# Computed Effects of Sequential Edits to a Nanobody Against a Minor Tail Protein

The target was a minor tail protein, of which the sequence shown may be a single domain.

Target sequence: MCWGRLGAGAGGWTPYTPTFTASGGGAALGNGLMDAEYTLNGDECHLRISFVAGSSTTFGTGGLRWGLPFTAAALPHASMFWAGSAMCSDTGLAYYPGMCRITGGVGYLVGISTTTAAGSTPTEWRPATPFTWATGDYASFGITYRIA

Starting nanobody, numbered sequentially along the chain shown: QVQLVESGGGLVQPGGSLRLSCAASGSDVDFDYMGWYRQAPGKQRELVAHISYEGLADYADSVKGRFTISRDNAKNTVYLQMNSLKPEDTAVYYCNEVEFFSLDFDNPVINPDASWGQGTQVTVSS

In silico complex, binder last:
Amino acid sequence: MCWGRLGAGAGGWTPYTPTFTASGGGAALGNGLMDAEYTLNGDECHLRISFVAGSSTTFGTGGLRWGLPFTAAALPHASMFWAGSAMCSDTGLAYYPGMCRITGGVGYLVGISTTTAAGSTPTEWRPATPFTWATGDYASFGITYRIA
Amino acid sequence: QVQLVESGGGLVQPGGSLRLSCAASGSDVDFDYMGWYRQAPGKQRELVAHISYEGLADYADSVKGRFTISRDNAKNTVYLQMNSLKPEDTAVYYCNEVEFFSLDFDNPVINPDASWGQGTQVTVSS
Repeated sequence: MCWGRLGAGAGGWTPYTPTFTASGGGAALGNGLMDAEYTLNGDECHLRISFVAGSSTTFGTGGLRWGLPFTAAALPHASMFWAGSAMCSDTGLAYYPGMCRITGGVGYLVGISTTTAAGSTPTEWRPATPFTWATGDYASFGITYRIA
Repeated sequence: QVQLVESGGGLVQPGGSLRLSCAASGSDVDFDYMGWYRQAPGKQRELVAHISYEGLADYADSVKGRFTISRDNAKNTVYLQMNSLKPEDTAVYYCNEVEFFSLDFDNPVINPDASWGQGTQVTVSS
């Protein structure tokens, strides 16, 4: 009986392919890798995404976005969001731990670097933030949100 | 690749009204938060209003109660209805995506790589 609780929420992970876009356009996965899956507990979605940039991946302009399997439920204030964990790497050079964010009613998540250098404000991941993204750079995300 | 076209500005007397429009176009353009900025001569560009994709709006204190932002997501267009205009509202008005961290108005973050339109001039004088 007790061990069923340990496995009950993990039994139904469904793979999906997130879109990869940028808010100003021009991003494309190309030959990059995307490995993502979710599981549902009612309207609660548990989500994992892993991304590796390929040699033909483009990053466009604006904030980088990874598509959700389901549109997020509405939230009553523009500043509200579901928070998750994220990490990205400038491969061979550095790791950048951070968070990810889903705001109400949207179909994507964004990554956010937490930076302490020289009083920098935390910023969303962009083609040149937290580093200039290039071939072999990677990111992974974990988050729970409510579906619409 | 985003292109922003502001319109609707003009010369108006104090207490008058104007309605600004801004169309965003380009392949794959999809802004979550859109907003209106203004820049008076010799001053920094400032955020005056923003609106989420779902229509949740907020305003800088200097315009609250007088301005109303709205958007039409099907047309990728944002609007600013400006009522009870004052001479201090005189500026060039621009639209753009709004950084999430600028939503509280106190610490606006302006992406240096942002693409801006030509703006639309609003002049309030008697």

No binding was measured for this document; every structure and every effect in it is a computed prediction.

## 1. Mutant I110P

Change: I110P, in CDR3 of the binder. Predicted effect on the binder's hold on the target: tighter. The mutant became the incumbent. The starting design had no reliably modelled placement on the target, so the old role of Ile110 could not be read. The new Pro110 made no lasting contact with the target either, so contacts did not explain the gain. Proline is a rigid residue, and it may have helped by steadying the loop rather than by touching the target.

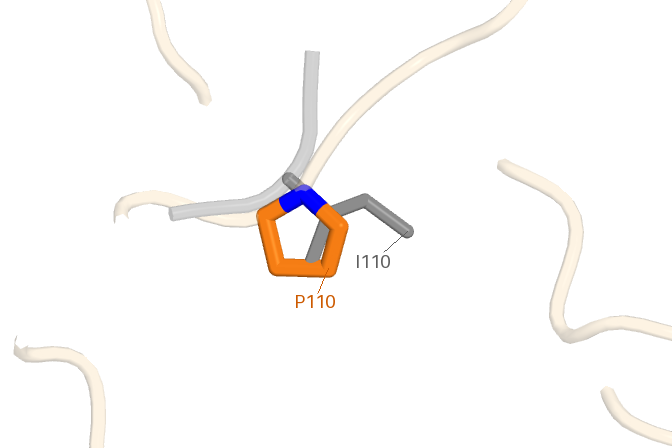
Close-up of I110P, with the old side chain in gray and the new one in orange; target residues are blue in these views, but none lay close enough to be drawn. In every panel, a dashed line is a polar contact in that particular model; the text counts only contacts that most of the models share.

## 2. Mutant E99D with F100P

If E99D and F100P were applied to the binder together, binding was predicted to go down, and by a large margin. The incumbent stayed. Both residues sit in CDR3. In the incumbent, Glu99 made only light contact with the target's Thr123, Glu124 and Arg126, while Phe100 lay against the target's Phe81 and Arg101. The mutant had no dependable placement, so its new contacts are unknown. Proline lacks the aromatic ring that Phe100 had offered to Phe81, which may have mattered, but the two edits were not separated.

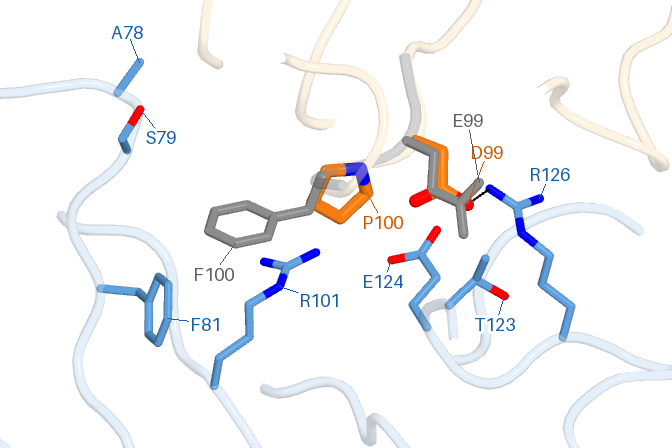
Close-up of F100P and E99D, with target residues including Phe81, Arg101, Glu124 and Arg126.

## 3. Mutant Y33F

Seemingly, the Y33F mutant's predicted affinity for the target, compared with that of the incumbent, was much lower. The edit was not kept. Tyr33, in CDR1, had used its side chain to hydrogen-bond to the backbone of the target's Ala78, and it also rested on Ala78 and Thr103. Phenylalanine keeps the ring but has no hydroxyl, so it could not make that hydrogen bond. This may be why the modelled placement was lost.

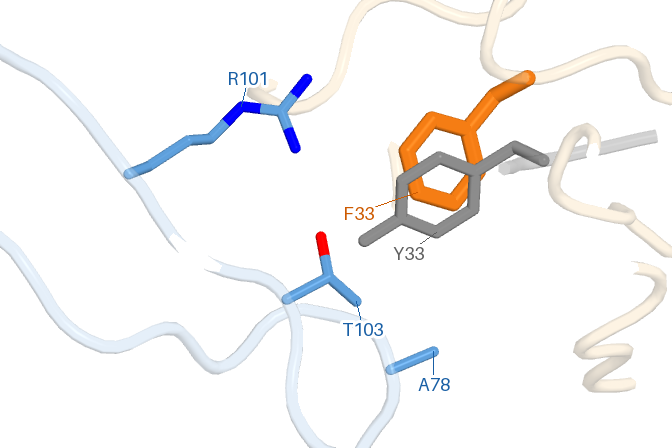
Close-up of Y33F, with the target's Ala78, Arg101 and Thr103.

## 4. Mutant D32H

Here is the call for D32H: predicted binding was far down. The incumbent stayed. Asp32, in CDR1, had formed a salt bridge with the target's Arg101 and a hydrogen bond to Thr103, and it had lain against Tyr108. Histidine does not carry the negative charge that paired with Arg101, and that loss probably weighed heavily. No trustworthy placement emerged for the mutant, so what His32 did instead cannot be said.

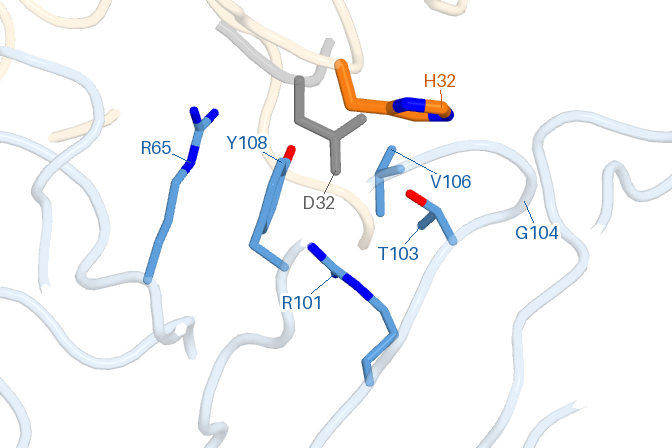
Close-up of D32H, with target residues including Arg101, Thr103 and Tyr108.

## 5. Mutant D28R with D113Q

Change: D28R in CDR1 and D113Q in CDR3. Predicted effect on the binder's hold on the target: much looser. Neither edit was carried forward. Asp28 had sat against the target's Gly25, and Asp113 had formed a salt bridge with the target's Arg126. Glutamine is neutral and could not have kept that salt bridge, which may have contributed to the fall. Because the edits came together and the model gave no firm placement, the share of each remained open.

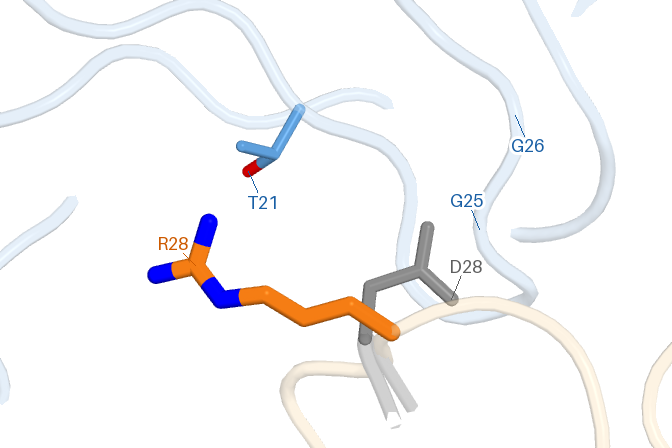
Close-up of D28R, with the target's Thr21, Gly25 and Gly26.

## 6. Mutant F101Y

If F101Y was applied to the binder, binding was predicted to go down sharply. The incumbent stayed. Phe101, in CDR3, had nestled against the target's Ile112, Pro122 and Thr123, a largely greasy patch. Tyrosine is the same ring with a hydroxyl added, so the edit was small in size but made the side chain more polar. A polar group may have been unwelcome there. The mutant's own contacts could not be read with any confidence.

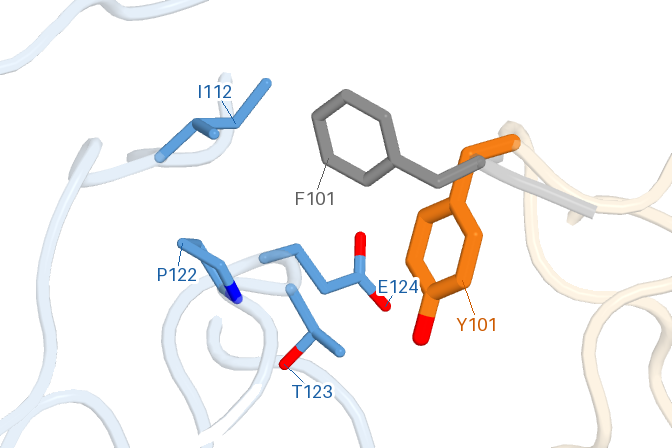
Close-up of F101Y, with the target's Ile112, Pro122, Thr123 and Glu124.

## 7. Mutant D30N

Seemingly, the D30N mutant's predicted affinity for the target, compared with that of the incumbent, was about the same. The edit was not adopted. Asp30, in CDR1, had paired backbone to backbone with the target's Ser23, used its own backbone to hydrogen-bond to Arg65, and formed a salt bridge with Arg65. Neutral Asn30 lost the salt bridge but kept both backbone interactions, which may have done much of this position's work. Elsewhere, the binder's Asp32 lost its hydrogen bond to the target's Thr103.

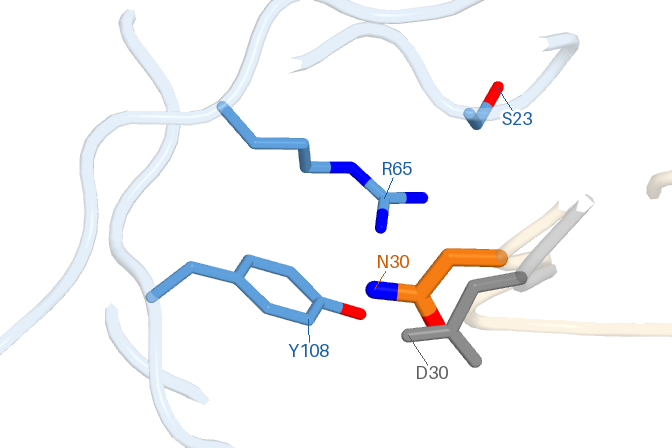
Close-up of D30N, with the target's Ser23, Arg65 and Tyr108.

## 8. Mutant E97D with F101W

Here is the call for E97D and F101W, both in CDR3: predicted binding was far down. The incumbent stayed. Glu97 had hydrogen-bonded to the target's Ser23, and Phe101 had filled its place beside Ile112, Pro122 and Thr123. Aspartate is shorter than glutamate, and tryptophan is bulkier than phenylalanine, so either edit could have disturbed the fit. The mutant had no reliable placement, and the pair did not show which edit mattered more.

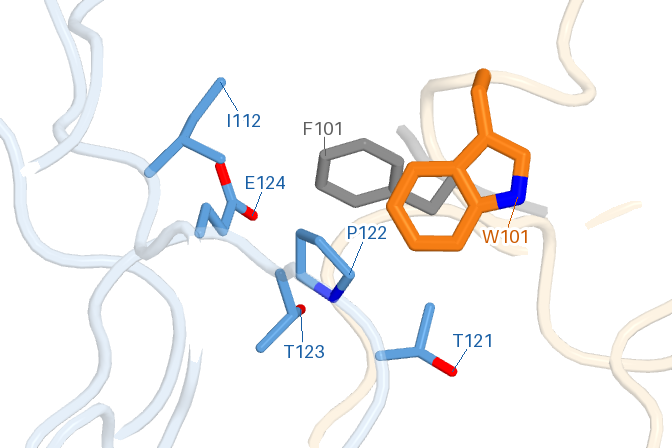
Close-up of F101W, with target residues including Ile112, Pro122, Thr123 and Glu124.

## 9. Mutant E97K

Change: E97K, in CDR3. Predicted effect on the binder's hold on the target: much looser. The edit was dropped. This mutant tested position 97 alone, where Glu97 had hydrogen-bonded to the target's Ser23. Lysine reverses the charge, and with target arginines such as Arg65 and Arg126 in the neighborhood, a positive side chain may have been repelled. The model did not settle on a placement that would show where Lys97 went.

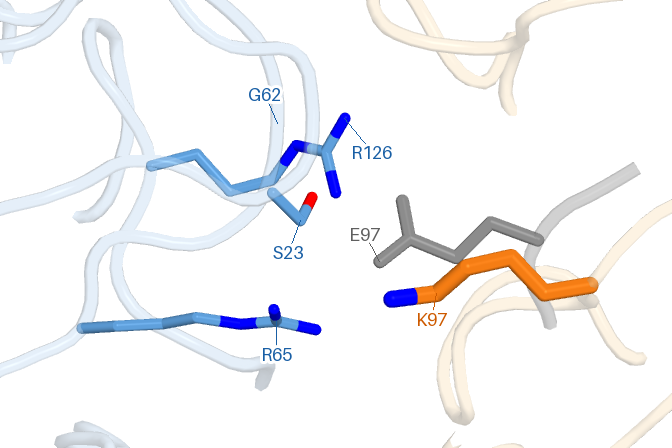
Close-up of E97K, with the target's Ser23, Gly62, Arg65 and Arg126.

## 10. Mutant D32E with Y33T

If D32E and Y33T were applied to the binder together, binding was predicted to go down by a wide margin. The incumbent stayed. In CDR1, Asp32 had held Arg101 by a salt bridge, hydrogen-bonded to Thr103 and touched Tyr108, while its neighbor Tyr33 had hydrogen-bonded to the backbone of Ala78 and lain on Ala78 and Thr103. Glutamate keeps the acid, but threonine discards the aromatic ring, so Y33T looked the likelier cause. The pair alone could not prove it, and no clear placement was modelled.

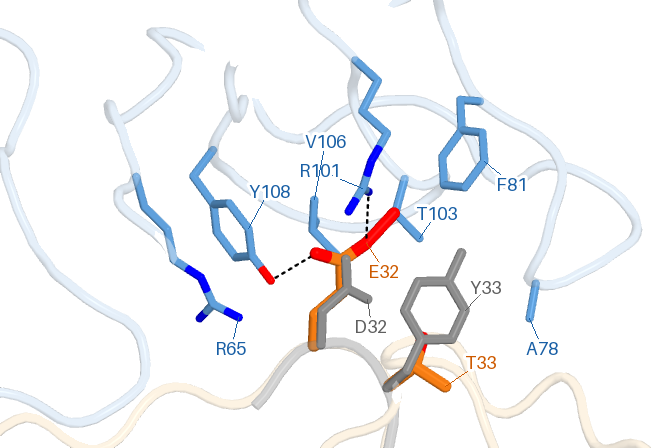
Close-up of D32E and Y33T, with target residues including Ala78, Arg101, Thr103 and Tyr108.

## 11. Mutant L56G with F100L

Seemingly, the predicted affinity of the L56G and F100L mutant for the target, compared with that of the incumbent, was much lower. Neither edit was retained. Leu56, in CDR2, had covered the target's Pro76, His77 and Ala78; Phe100, in CDR3, had lain on Phe81 and Arg101. Glycine has no side chain to cover anything, and leucine is greasy but not aromatic. Either loss could have contributed, and without a credible placement the two could not be told apart.

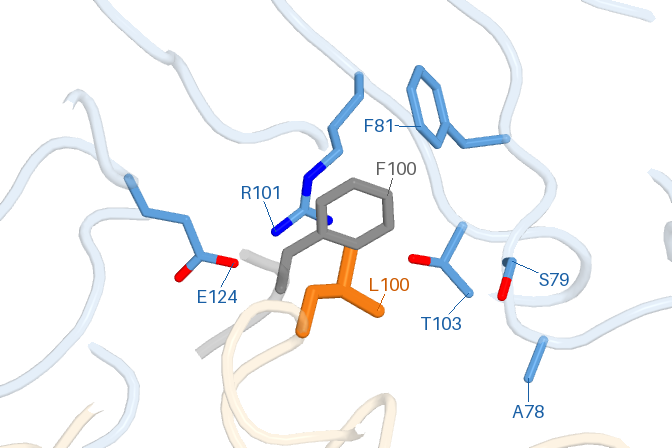
Close-up of F100L, with target residues including Ser79, Phe81, Arg101 and Thr103.

## 12. Mutant D32E

Here is the call for D32E: predicted binding was far up. The mutant became the incumbent. Glu32 kept everything Asp32 had done in CDR1: the salt bridge with the target's Arg101, the hydrogen bond to Thr103 and the contact with Tyr108. Elsewhere, the binder's Phe101 gained contact with the target's Glu124, while Tyr33 lost its contact with Thr103. These small shifts did not account for so large a gain. Glutamate's extra length may have suited the pairing with arginine better. The result also strengthened the suspicion that Y33T had spoiled the earlier pair.

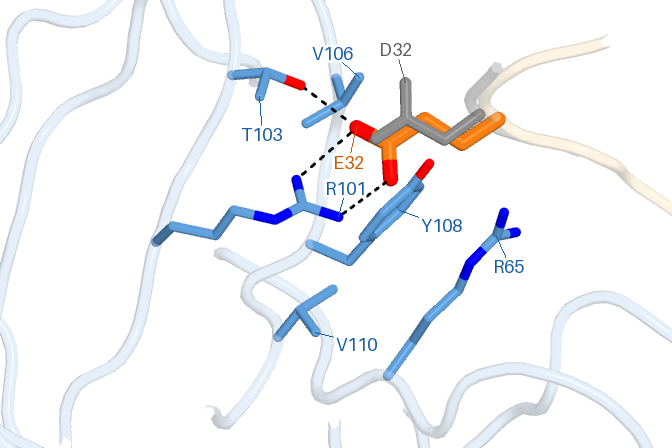
Close-up of D32E, with target residues including Arg101, Thr103 and Tyr108.

## 13. Mutant Y33F with E54Q

Change: Y33F in CDR1 and E54Q in CDR2. Predicted effect on the binder's hold on the target: tighter. Both edits entered the incumbent. Phe33 lost the hydrogen bond to the backbone of Ala78 and made only glancing contact with the target's Ala78, Arg101 and Thr103. Gln54 stayed against Ala74, Gly104 and Gly105, as Glu54 had, and its side chain added hydrogen bonds to the backbone of Leu75 and Gly105. Those new bonds may have outweighed the one lost, but E54Q was not tested alone. Y33F alone had fallen far on an earlier incumbent, so its effect may depend on its surroundings.

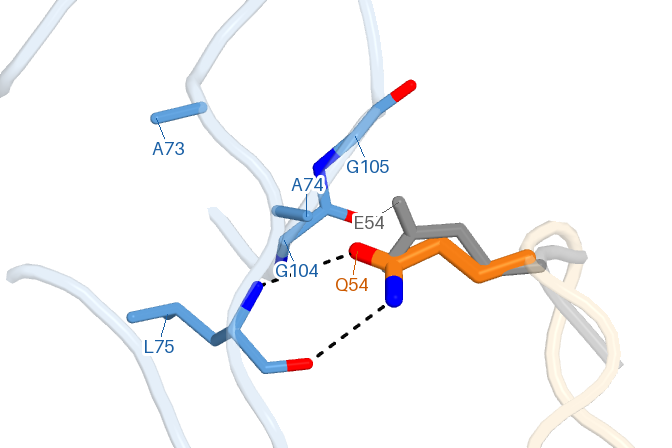
Close-up of E54Q, with the target's Ala73, Ala74, Leu75, Gly104 and Gly105.

## 14. Mutant D28G with F100Y

If D28G and F100Y were applied to the binder together, binding was predicted to go up. Both were carried forward. In CDR1, Asp28 had only brushed the target's stretch from Ala22 to Gly26, and Gly28 still brushed Ala22, Ser23 and Gly25. In CDR3, Phe100 had lain on Ser79, Phe81, Arg101, Thr103 and Glu124. Tyr100 kept all of these but Glu124, and its side chain gained a hydrogen bond to the backbone of Ser79. The binder's Leu103 also came to rest on Ser79. The added hydroxyl may have helped, though the edits were not separated.

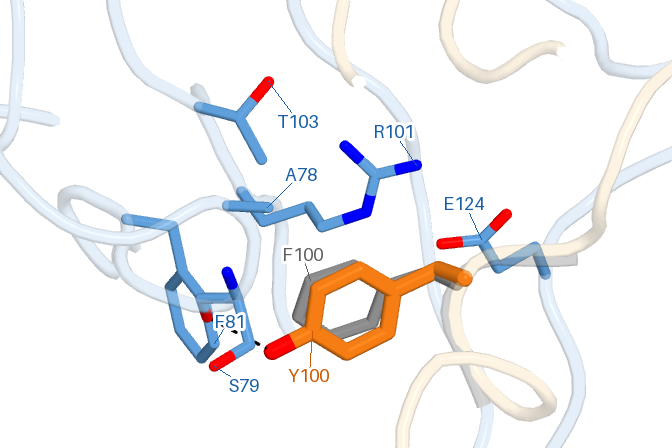
Close-up of F100Y, with target residues including Ser79, Phe81, Arg101 and Thr103.

## 15. Mutant S27L with Y53R

Seemingly, the predicted affinity of the S27L and Y53R mutant for the target, compared with that of the incumbent, was about the same. The incumbent stayed. Leu27, in CDR1, grazed the target's Gly24, Gly25 and Gly26 just as Ser27 had. In CDR2, Tyr53 had grazed Gly105 and Val106, whereas Arg53 grazed Tyr108. Elsewhere, the binder's Glu32 gained contact with Val106 and a hydrogen bond to Tyr108, but Ser52 lost contact with Ala78, and Gln54 lost its hydrogen bond to the backbone of Gly105. These gains and losses may have roughly cancelled.

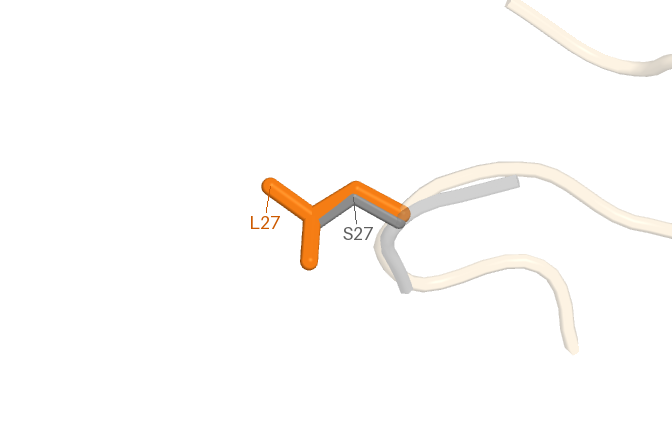
Close-up of S27L, for which no target residue lay close enough to be drawn.

## The overall best design

The best design carried I110P, D32E, Y33F, E54Q, D28G and F100Y, and was predicted to bind far better than the start, with a confidently modelled interface.

Final sequence: QVQLVESGGGLVQPGGSLRLSCAASGSGVDFEFMGWYRQAPGKQRELVAHISYQGLADYADSVKGRFTISRDNAKNTVYLQMNSLKPEDTAVYYCNEVEYFSLDFDNPVPNPDASWGQGTQVTVSS

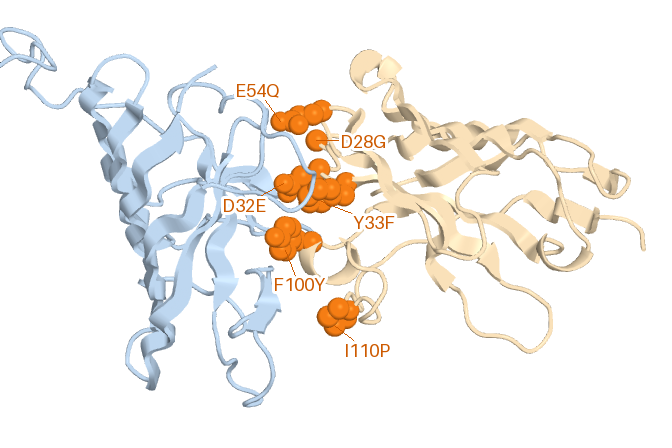
The whole final complex, with the target in pale blue, the binder in pale orange and the side chains that differ from the start as orange spheres.

## What this target wants from a binder

The predictions favored an acid at binder position 32, facing the target's Arg101, with glutamate well ahead of aspartate and histidine poor. At position 101 they favored plain phenylalanine against Ile112, Pro122 and Thr123: tyrosine alone fell far, as did tryptophan alongside E97D. Position 97 favored glutamate near Ser23, and lysine there was to be avoided.

Position 100 appeared to want an aromatic residue, with tyrosine able to reach the backbone of Ser79, although every edit there came with a partner. Position 54 seemed to suit a neutral, hydrogen-bonding glutamine beside Leu75 and Gly105, and position 56 a greasy leucine over Pro76, His77 and Ala78, with the same caution. Position 33 favored an aromatic ring, but whether tyrosine or phenylalanine was better depended on the background.

Asp113 and Glu99 both paired with Arg126 in the final model, so keeping acids there was reasonable, though neither was tested alone. Position 30 tolerated aspartate or asparagine, its backbone contacts surviving either way. Proline at 110 helped without touching the target, a reminder that not every useful edit lies at the interface. Overall, the predictions advised against giving up acids that face the target's arginines, and against trading away well-placed rings.